# Tuning an antibody against a phage tail assembly protein

The target is a phage tail assembly protein from Pseudomonadaceae, and the sequence used here may be a single domain of it. The site is mostly helical, with a few loop residues, and mixes hydrophobic side chains with acidic ones.

Target sequence: MTEHSSKRWEGLSITGELQMGVYYSGLRHKTFTLRVPVAGDLVAAQELHPGAPFQMIMLEVYRRQLLSLGEIPTEAITTELLLGDLTESDLAIIADADAELEKKLAPPSAATPTGDESNTPSSATATG

The binder is an antibody Fv, made of a heavy and a light variable domain. Its starting sequence: VH: QVQLVQSGAEVKKPGSSVKVSCKASGYSSLWNAYSWVRQAPGQGLEYLGYILPFLDKTNYNDKFKGRVTITADKSTSTAYMELSSLRSEDTAVYYCARGRYDYGFGPIGVWGQGTMVTVSS VL: DVVMTQSPLSLPVTLGQPASISCRSSQSLLRSDGNTLLYWFQQRPGQSPRRLIYKASKRDSGVPDRFSGSGSGTDFTLKISRVEAEDVGVYYCMQSIQEPFTFGQGTKLEIK

Predicted starting complex, target first:
């Protein structure tokens, strides 16, 4: 990953580890970095796979979000590679990482981990 | 954290229709669904359907036999539920809820404040 | 449709004591990806529901650790290790393995 690419996604990515990993050049690669999705990811996935099932569109968006997968060269992280070697359990791990990114990007709320819960009268701003 | 703000209470006559809106604030994942759930007075929760706005995918509970239409406007981050041919037993609080449809957190997560719909002759 | 059955439907509990709510589904909620698509919601009096648990056992953000979910297949349990006054309300389980999504009947938790 170039220094420019790393700076672009700083604070907008998450790392994780696959259970089985993806085989490439004699090794199974498990560690990944997943960036936040952008509008162009869905558009590109739909253009590349017109009329495809939901699961294919979702996989293509996740492929575009992968900044790294082990030591696999970025240009070699293709939908074909992932279709051939990602287990359903590993795909679920990527989806969980994407969901954690959504939580990181969410604005702070009254349901923060400190103090009262969001439904308590004192912190919920019951005046409306 | 996402907030879901619904339109205000409505009083309707039998045979008419009601359209409830649900506006989301904040960032939305591509995989978020907007689900609609109702609760008659003193009763439990009943699923009506959902929409995945970015994929234009909908699902409806067949119990309502096509009386429910769910739509969304991505530009305003607003989902809508329309219930037609209203009956007195449709009197309920109508909730919207948002959650991820994919492998993750489930389609019903954060809830709106609810919209009371009263059907009376 | 997947039928969700809760017990008990009414649960009086002494403050500070544990509470346990059961939910059974008419079919397995385990999906091929290893996730169990079972959720718990809390509805305090006069309020909207709030998600407590997803994937049968994962606490949602901001949910106190006195709440825990467990179970697999068709049998699930929500536990509150020490009931507090703010826990009064109705608790619902829900499944998302199959459309339409379905809820249990609800369990009303009250302080006795």
């Amino acid at each position: 990953m170039t220094e420019h690419s790393s700076k672009r996604w700083e604070g907008l990515s998450i790392t994780g580890e696959l259970q089985m990993g993806v085989y490439y050049s004699g090794l199974r690669h498990k560690t990944f970095t997943l960036r936040v999705p952008v509008a162009g990811d869905l558009v590109a996935a739909q253009e590349l796979h017109p009329g495809a099932p939901f699961q294919m569109i979702m996989l293509e968006v996740y492929r575009r979000q992968l900044l790294s997968l082990g030591e696999i060269p970025t240009e070699a992280i293709t939908t074909e590679l992932l279709l051939g070697d990602l287990t359903e359990s590993d795909l679920a791990i990527i989806a969980d990482a994407d969901a954690e990114l959504e939580k990181k990007l969410a604005p702070p709320s009254a349901a923060t981990p400190t103090g009262d819960e969001s439904n308590t009268p004192s912190s919920a701003t019951a005046t409306g | 954290q996402v907030q879901l703000v619904q339109s205000g209470a409505e009083v309707k006559k039998p045979g008419s229709s009601v359209k409830v809106s649900c506006k989301a604030s904040g960032y939305s994942s591509l995989w978020n669904a907007y689900s609609w759930v109702r609760q008659a007075p003193g009763q439990g929760l009943e699923y009506l359907g959902y929409i995945l706005p970015f994929l234009d995918k909908t699902n409806y509970n067949d119990k309502f036999k096509g009386r429910v239409t769910i739509t969304a406007d991505k530009s305003t981050s607003t989902a809508y539920m329309e219930l037609s041919s209203l009956r007195s037993e449709d009197t309920a609080v109508y909730y919207c809820a948002r959650g991820r449809y994919d492998y993750g957190f489930g389609p019903i997560g954060v809830w709106g404040q609810g919209t009371m719909v009263t059907v009376s002759s | 449709d997947v039928v969700m059955t809760q017990s008990p439907l009414s649960l009086p509990v002494t403050l500070g004591q544990p509470a346990s709510i059961s939910c059974r589904s008419s079919q397995s909620l385990l999906r091929s990806d290893g996730n169990t698509l079972l959720y718990w919601f809390q509805q305090r009096p006069g309020q909207s529901p709030r998600r407590l648990i997803y994937k049968a056992s994962k606490r949602d953000s901001g949910v106190p650790d006195r709440f825990s979910g467990s179970g697999s297949g068709t049998d699930f349990t929500l536990k509150i290790s020490r009931v507090e006054a703010e826990d009064v309300g109705v608790y619902y389980c829900m499944q998302s393995i199959q459309e339409p999504f379905t809820f249990g009947q609800g369990t009303k938790l009250e302080i006795k």

Numbering runs sequentially along each chain and follows no antibody convention. Every verdict on binding comes from a computed assessment of a predicted structure, and nothing is measured. Each design makes one or more swaps in the template, meaning the best design so far, and is judged against it.

Design 1. Heavy N32H + heavy D102L is predicted to be strongly deleterious. In the template, heavy N32 in CDR-H1 hydrogen-bonds to target E102, while heavy D102 in CDR-H3 hydrogen-bonds to target Y62 but sits near the like charge of target D98. Leucine would remove that repulsion, but its side chain cannot form the hydrogen bond. The new complex cannot be modelled reliably, so its contacts are unknown and neither swap can be singled out. The starting design remains the template.

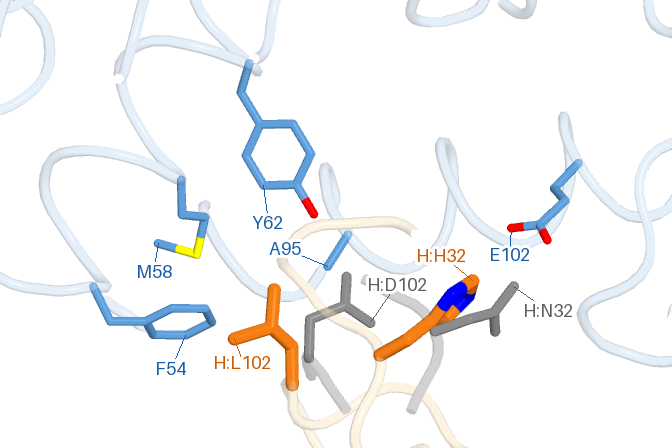
Heavy N32H + heavy D102L near target F54, M58, Y62, A95 and E102, with old side chains in gray, new ones in orange and target residues in blue. The close-ups each come from a single predicted structure, whose polar contacts are dashed; the discussion ignores those that don't recur across predictions.

Design 2. For heavy W31Y + heavy R100N, the prediction is strongly deleterious. Heavy W31 in CDR-H1 rests against target F54, M58 and V61 and hydrogen-bonds to target Y62. Heavy R100 in CDR-H3 also bonds to that tyrosine and forms salt bridges with target D98 and E102. No dependable placement emerges for the variant. Shrinking the ring while removing a well-matched positive charge plausibly costs too much, and both swaps are dropped.

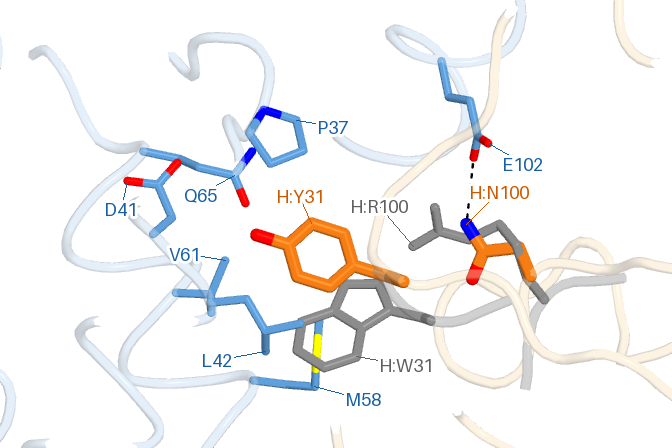
Heavy W31Y + heavy R100N, with target residues including L42, M58, V61 and E102.

Design 3. Heavy L30F + heavy G106T is predicted to be beneficial. Heavy L30 in CDR-H1 touches only target L42, whereas phenylalanine also reaches target P37, V38 and V61, suggesting that the broad ring fills this hydrophobic patch better. Heavy position 106 makes no lasting contact before or after, though threonine could influence the shape of CDR-H3. The antibody shifts, and heavy Y103 gains a hydrogen bond to the backbone of target Q55 while leaving target A92. Both swaps enter the template.

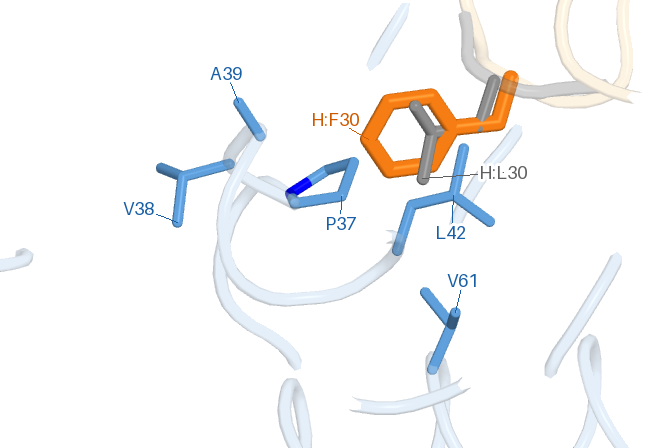
Heavy L30F among target P37, V38, A39, L42 and V61.

Design 4. Combining heavy G109T + light S32A is predicted to be deleterious. Light S32 in CDR-L1 hydrogen-bonds to target E88, while alanine lacks the hydroxyl and keeps no regular contact at all. That may explain the decline. However, heavy position 109 in CDR-H3, although it stays off the target, loses the flexibility of glycine and could contribute too. The template is unchanged.

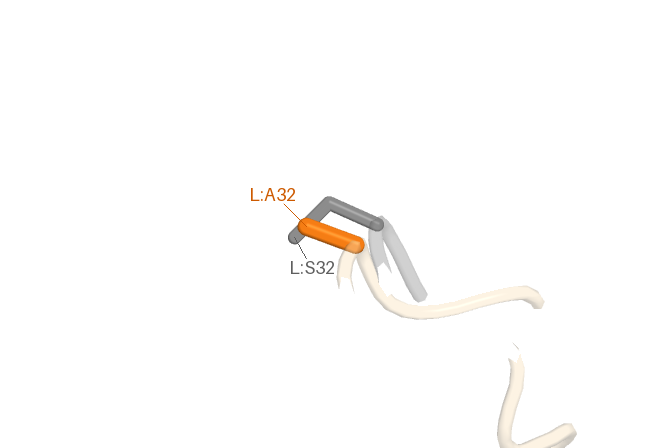
Light S32A, with the old binder laid onto the new pose and no target residue near enough to draw.

Design 5. Heavy F30L + heavy N32L has a deleterious predicted effect. Back as leucine, heavy position 30 keeps target P37 but loses target V38, L42 and V61. Heavy N32 only grazes target E102 in this template, and leucine there finds no stable partner. The antibody also moves, breaking the hydrogen bond from heavy W31 to target Y62. The result fits a preference for the larger ring at heavy position 30 without isolating it, and neither swap is kept.

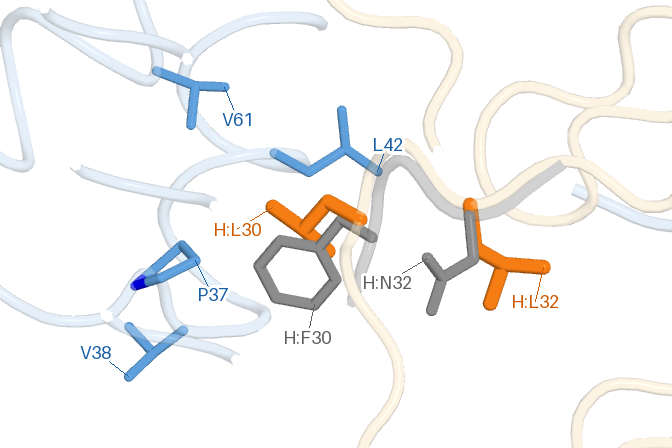
Heavy F30L + heavy N32L with target P37, V38, L42 and V61, the old binder overlaid on the new pose.

Design 6. With heavy N32Y + heavy K57L, the change is predicted to be beneficial. Tyrosine reaches farther than asparagine, lying against target E102 and hydrogen-bonding to it. In CDR-H2, heavy K57 has no consistent contact, but leucine settles against target F54, a natural partner for a nonpolar side chain. As the pose adjusts, heavy Y103 also meets target L59 and bonds to its backbone. Either swap could supply the gain, and both are carried forward.

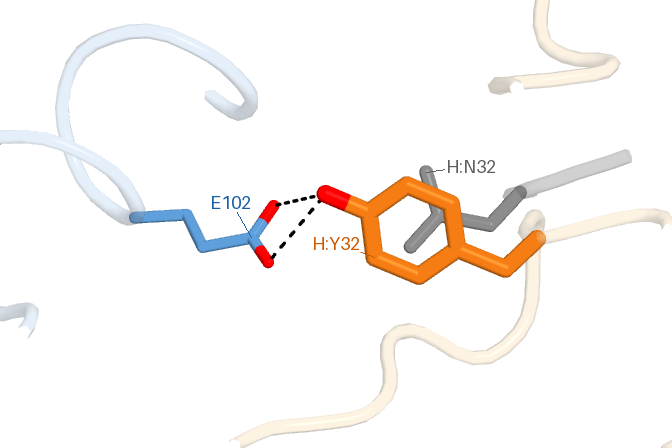
Heavy N32Y beside target E102.

Design 7. The single swap heavy G104R is predicted to be deleterious. This CDR-H3 glycine just brushes target A92, A95 and D96. Arginine presses against target A92 and forms a salt bridge with target D96, which looks attractive locally. But the antibody shifts: heavy F30 leaves target P37, heavy Q1 leaves target S109, and heavy W31 loses its hydrogen bond to target Y62. Making room for the long side chain apparently costs more than the charge pair returns, so glycine stays.

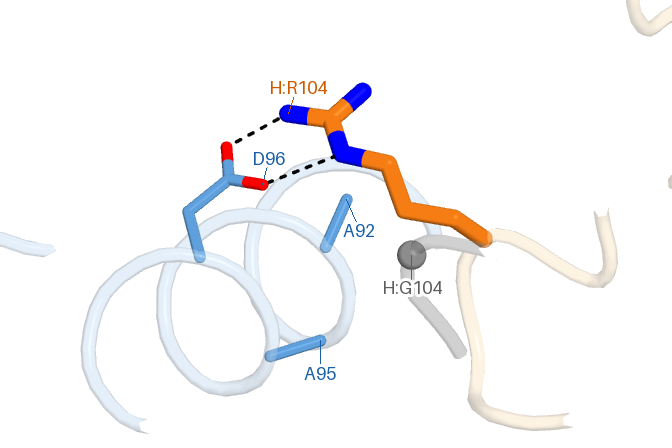
Heavy G104R with target A92, A95 and D96.

Design 8. Heavy W31F + heavy L55F comes out as deleterious in the prediction. Phenylalanine at heavy position 31 still touches target F54, M58, V61 and Y62, but it has no ring NH to bond to the tyrosine. In CDR-H2, heavy F55 keeps the leucine's contact with target F54 and adds target L42 and I57. That wider coverage seems not to offset the missing bond and a shift that separates heavy F30 from target P37 and heavy Y27 from target E102. The template stands.

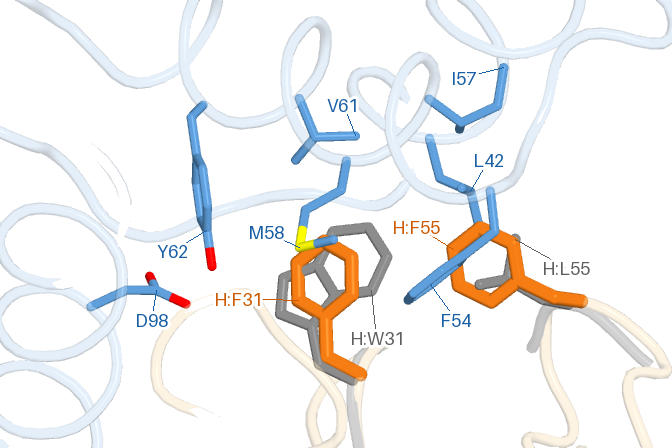
Heavy W31F + heavy L55F near target L42, F54, I57, M58, V61 and Y62.

Design 9. Light G34I is predicted to be beneficial. Glycine at this CDR-L1 position has no persistent contact, whereas isoleucine lies against target S89. Its neighbors rearrange: light S32 now touches target E88 without a hydrogen bond, and light D33 gives up its contact with target E88 and a backbone hydrogen bond to target S89. The branched side chain may seat the loop well enough to outweigh these losses. It joins the template.

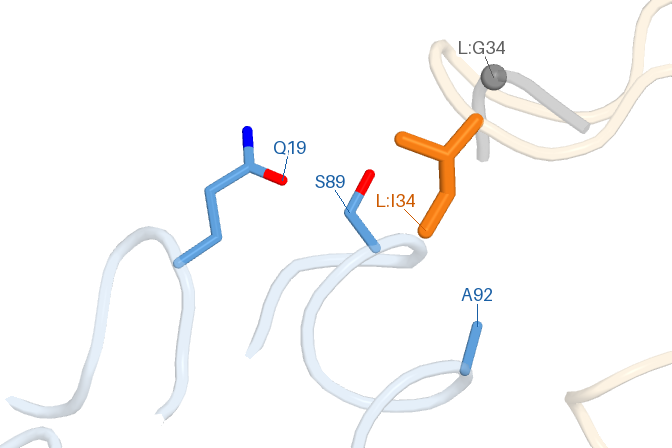
Light G34I alongside target Q19, S89 and A92.

Design 10. The pair heavy L52M + heavy L55V gives a beneficial prediction. Both CDR-H2 positions touch target F54 before and after, and the accompanying shift takes heavy Y27 away from target A106. The contacts do not explain the gain, although flexible methionine and compact valine might fit around the ring more comfortably. This design becomes the template.

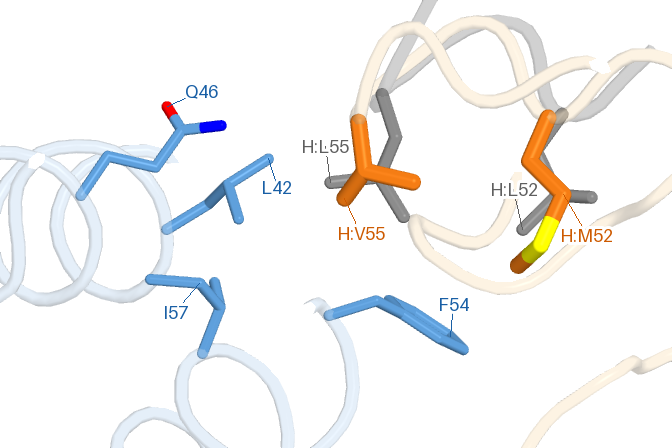
Heavy L52M + heavy L55V with target L42, Q46, F54 and I57.

Design 11. Light I34L is predicted to be deleterious. In the current template, isoleucine touches target S89 and A92, while leucine holds on to neither. The pose changes, removing the salt bridge from light R31 to target E88 and the hydrogen bonds from light D33 to target Q19 and S89. Because these side chains are isomers, shape is the likely cause: branching next to the backbone may help position the whole loop. Isoleucine is retained.

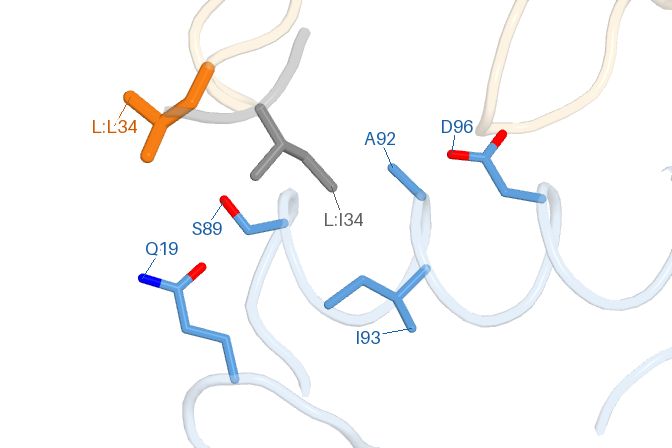
Light I34L near target Q19, S89, A92, I93 and D96.

Design 12. On its own, heavy W31F is predicted to be strongly deleterious. The smaller ring keeps the same neighbors, target F54, M58, V61 and Y62, but loses the hydrogen bond to the tyrosine. In the shifted pose, heavy Y103 also loses both its packing and its backbone bond with target L59. This isolates the importance of tryptophan, probably for its size as well as its donor NH, and the template keeps it.

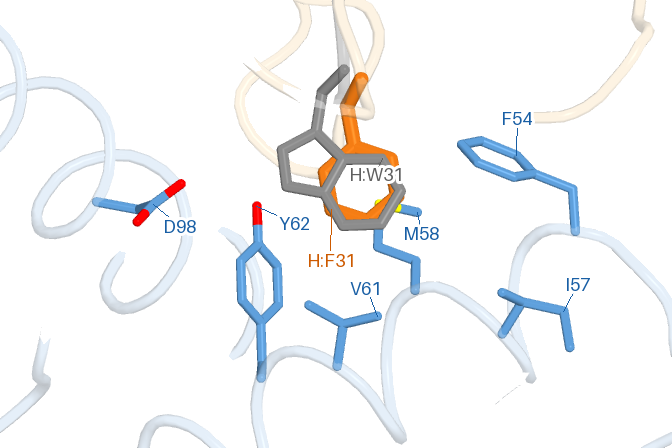
Heavy W31F among target F54, I57, M58, V61, Y62 and D98.

Design 13. Heavy Y103Q + heavy V110Y yields a strongly deleterious prediction. Heavy Y103 in CDR-H3 nestles among target Q55, M58, L59, Y62, L91 and A95 and hydrogen-bonds to the backbone of target Q55 and L59. Glutamine retains only target A95 and finds a hydrogen bond to target D96. At heavy position 110, valine makes no settled contact and tyrosine merely skims target T114 and G115. Emptying the largely hydrophobic niche is the likelier cause, though the swaps are not separated. Both are discarded.

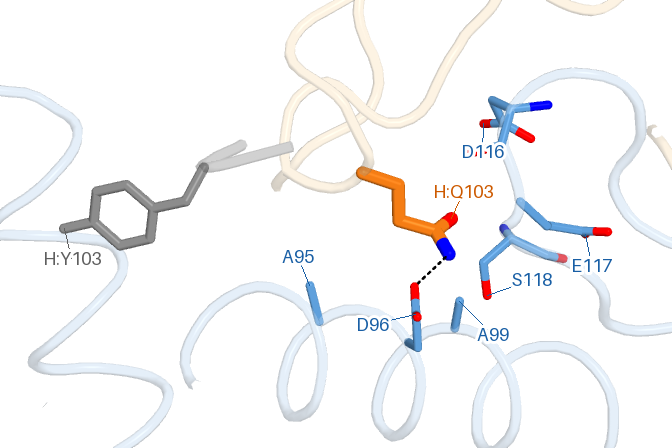
Heavy Y103Q with target residues including A95, D96 and A99, the old binder superposed on the new pose.

Design 14. Heavy F54W + light D33H is predicted to be deleterious. In CDR-H2, tryptophan touches target L42 just as phenylalanine does, gaining no new partner. Histidine at light position 33 loses the aspartate's hydrogen bonds to target Q19 and S89. Light S32 regains its bond to target E88, but heavy D102 loses its bond to target Y62, heavy Y103 no longer lies against target L59, and light I34 leaves target A92. These scattered losses probably add up, and the template is left as it is.

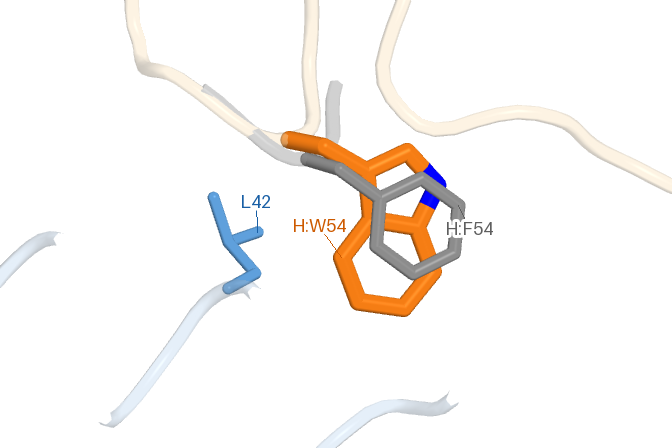
Heavy F54W next to target L42.

The best overall is design 10, which carries heavy L30F + N32Y + L52M + L55V + K57L + G106T together with light G34I. Its interface is modelled with confidence, and it is predicted to bind far better than the start.

Final sequence: VH: QVQLVQSGAEVKKPGSSVKVSCKASGYSSFWYAYSWVRQAPGQGLEYLGYIMPFVDLTNYNDKFKGRVTITADKSTSTAYMELSSLRSEDTAVYYCARGRYDYGFTPIGVWGQGTMVTVSS VL: DVVMTQSPLSLPVTLGQPASISCRSSQSLLRSDINTLLYWFQQRPGQSPRRLIYKASKRDSGVPDRFSGSGSGTDFTLKISRVEAEDVGVYYCMQSIQEPFTFGQGTKLEIK

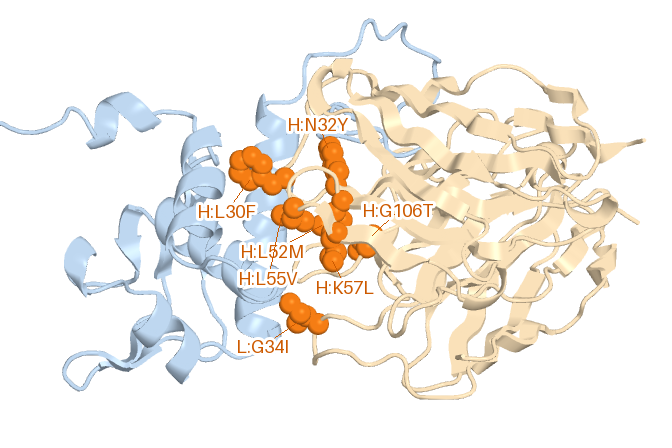
The whole final complex, with the target in pale blue, the binder in pale orange and side chains that differ from the start as orange spheres.

The predictions favor aromatic side chains that both cover this target's hydrophobic surface and make hydrogen bonds. The clearest case is tryptophan at heavy 31, bonded to target Y62. Paired swaps also support tyrosine at heavy 103, reaching the backbone of target Q55 and L59, and tyrosine at heavy 32, meeting target E102. Around them, the favored design places phenylalanines at heavy 30 and 54 against target L42, and nonpolar methionine, valine and leucine at heavy 52, 55 and 57 around target F54.

On the polar parts of the site, that design pairs heavy R100 with target D98 and E102, light R31 with target E88, and light K55 with target D96. It keeps hydrogen-bonding aspartates at heavy 102 and light 33, and isoleucine at light 34 is preferred to either glycine or leucine.

The predictions argue against shrinking the aromatic anchors, stripping out those polar partners, or replacing heavy G104 with a bulky arginine. Here a new local contact can come with a poorer predicted interface when it pulls the established anchors out of place.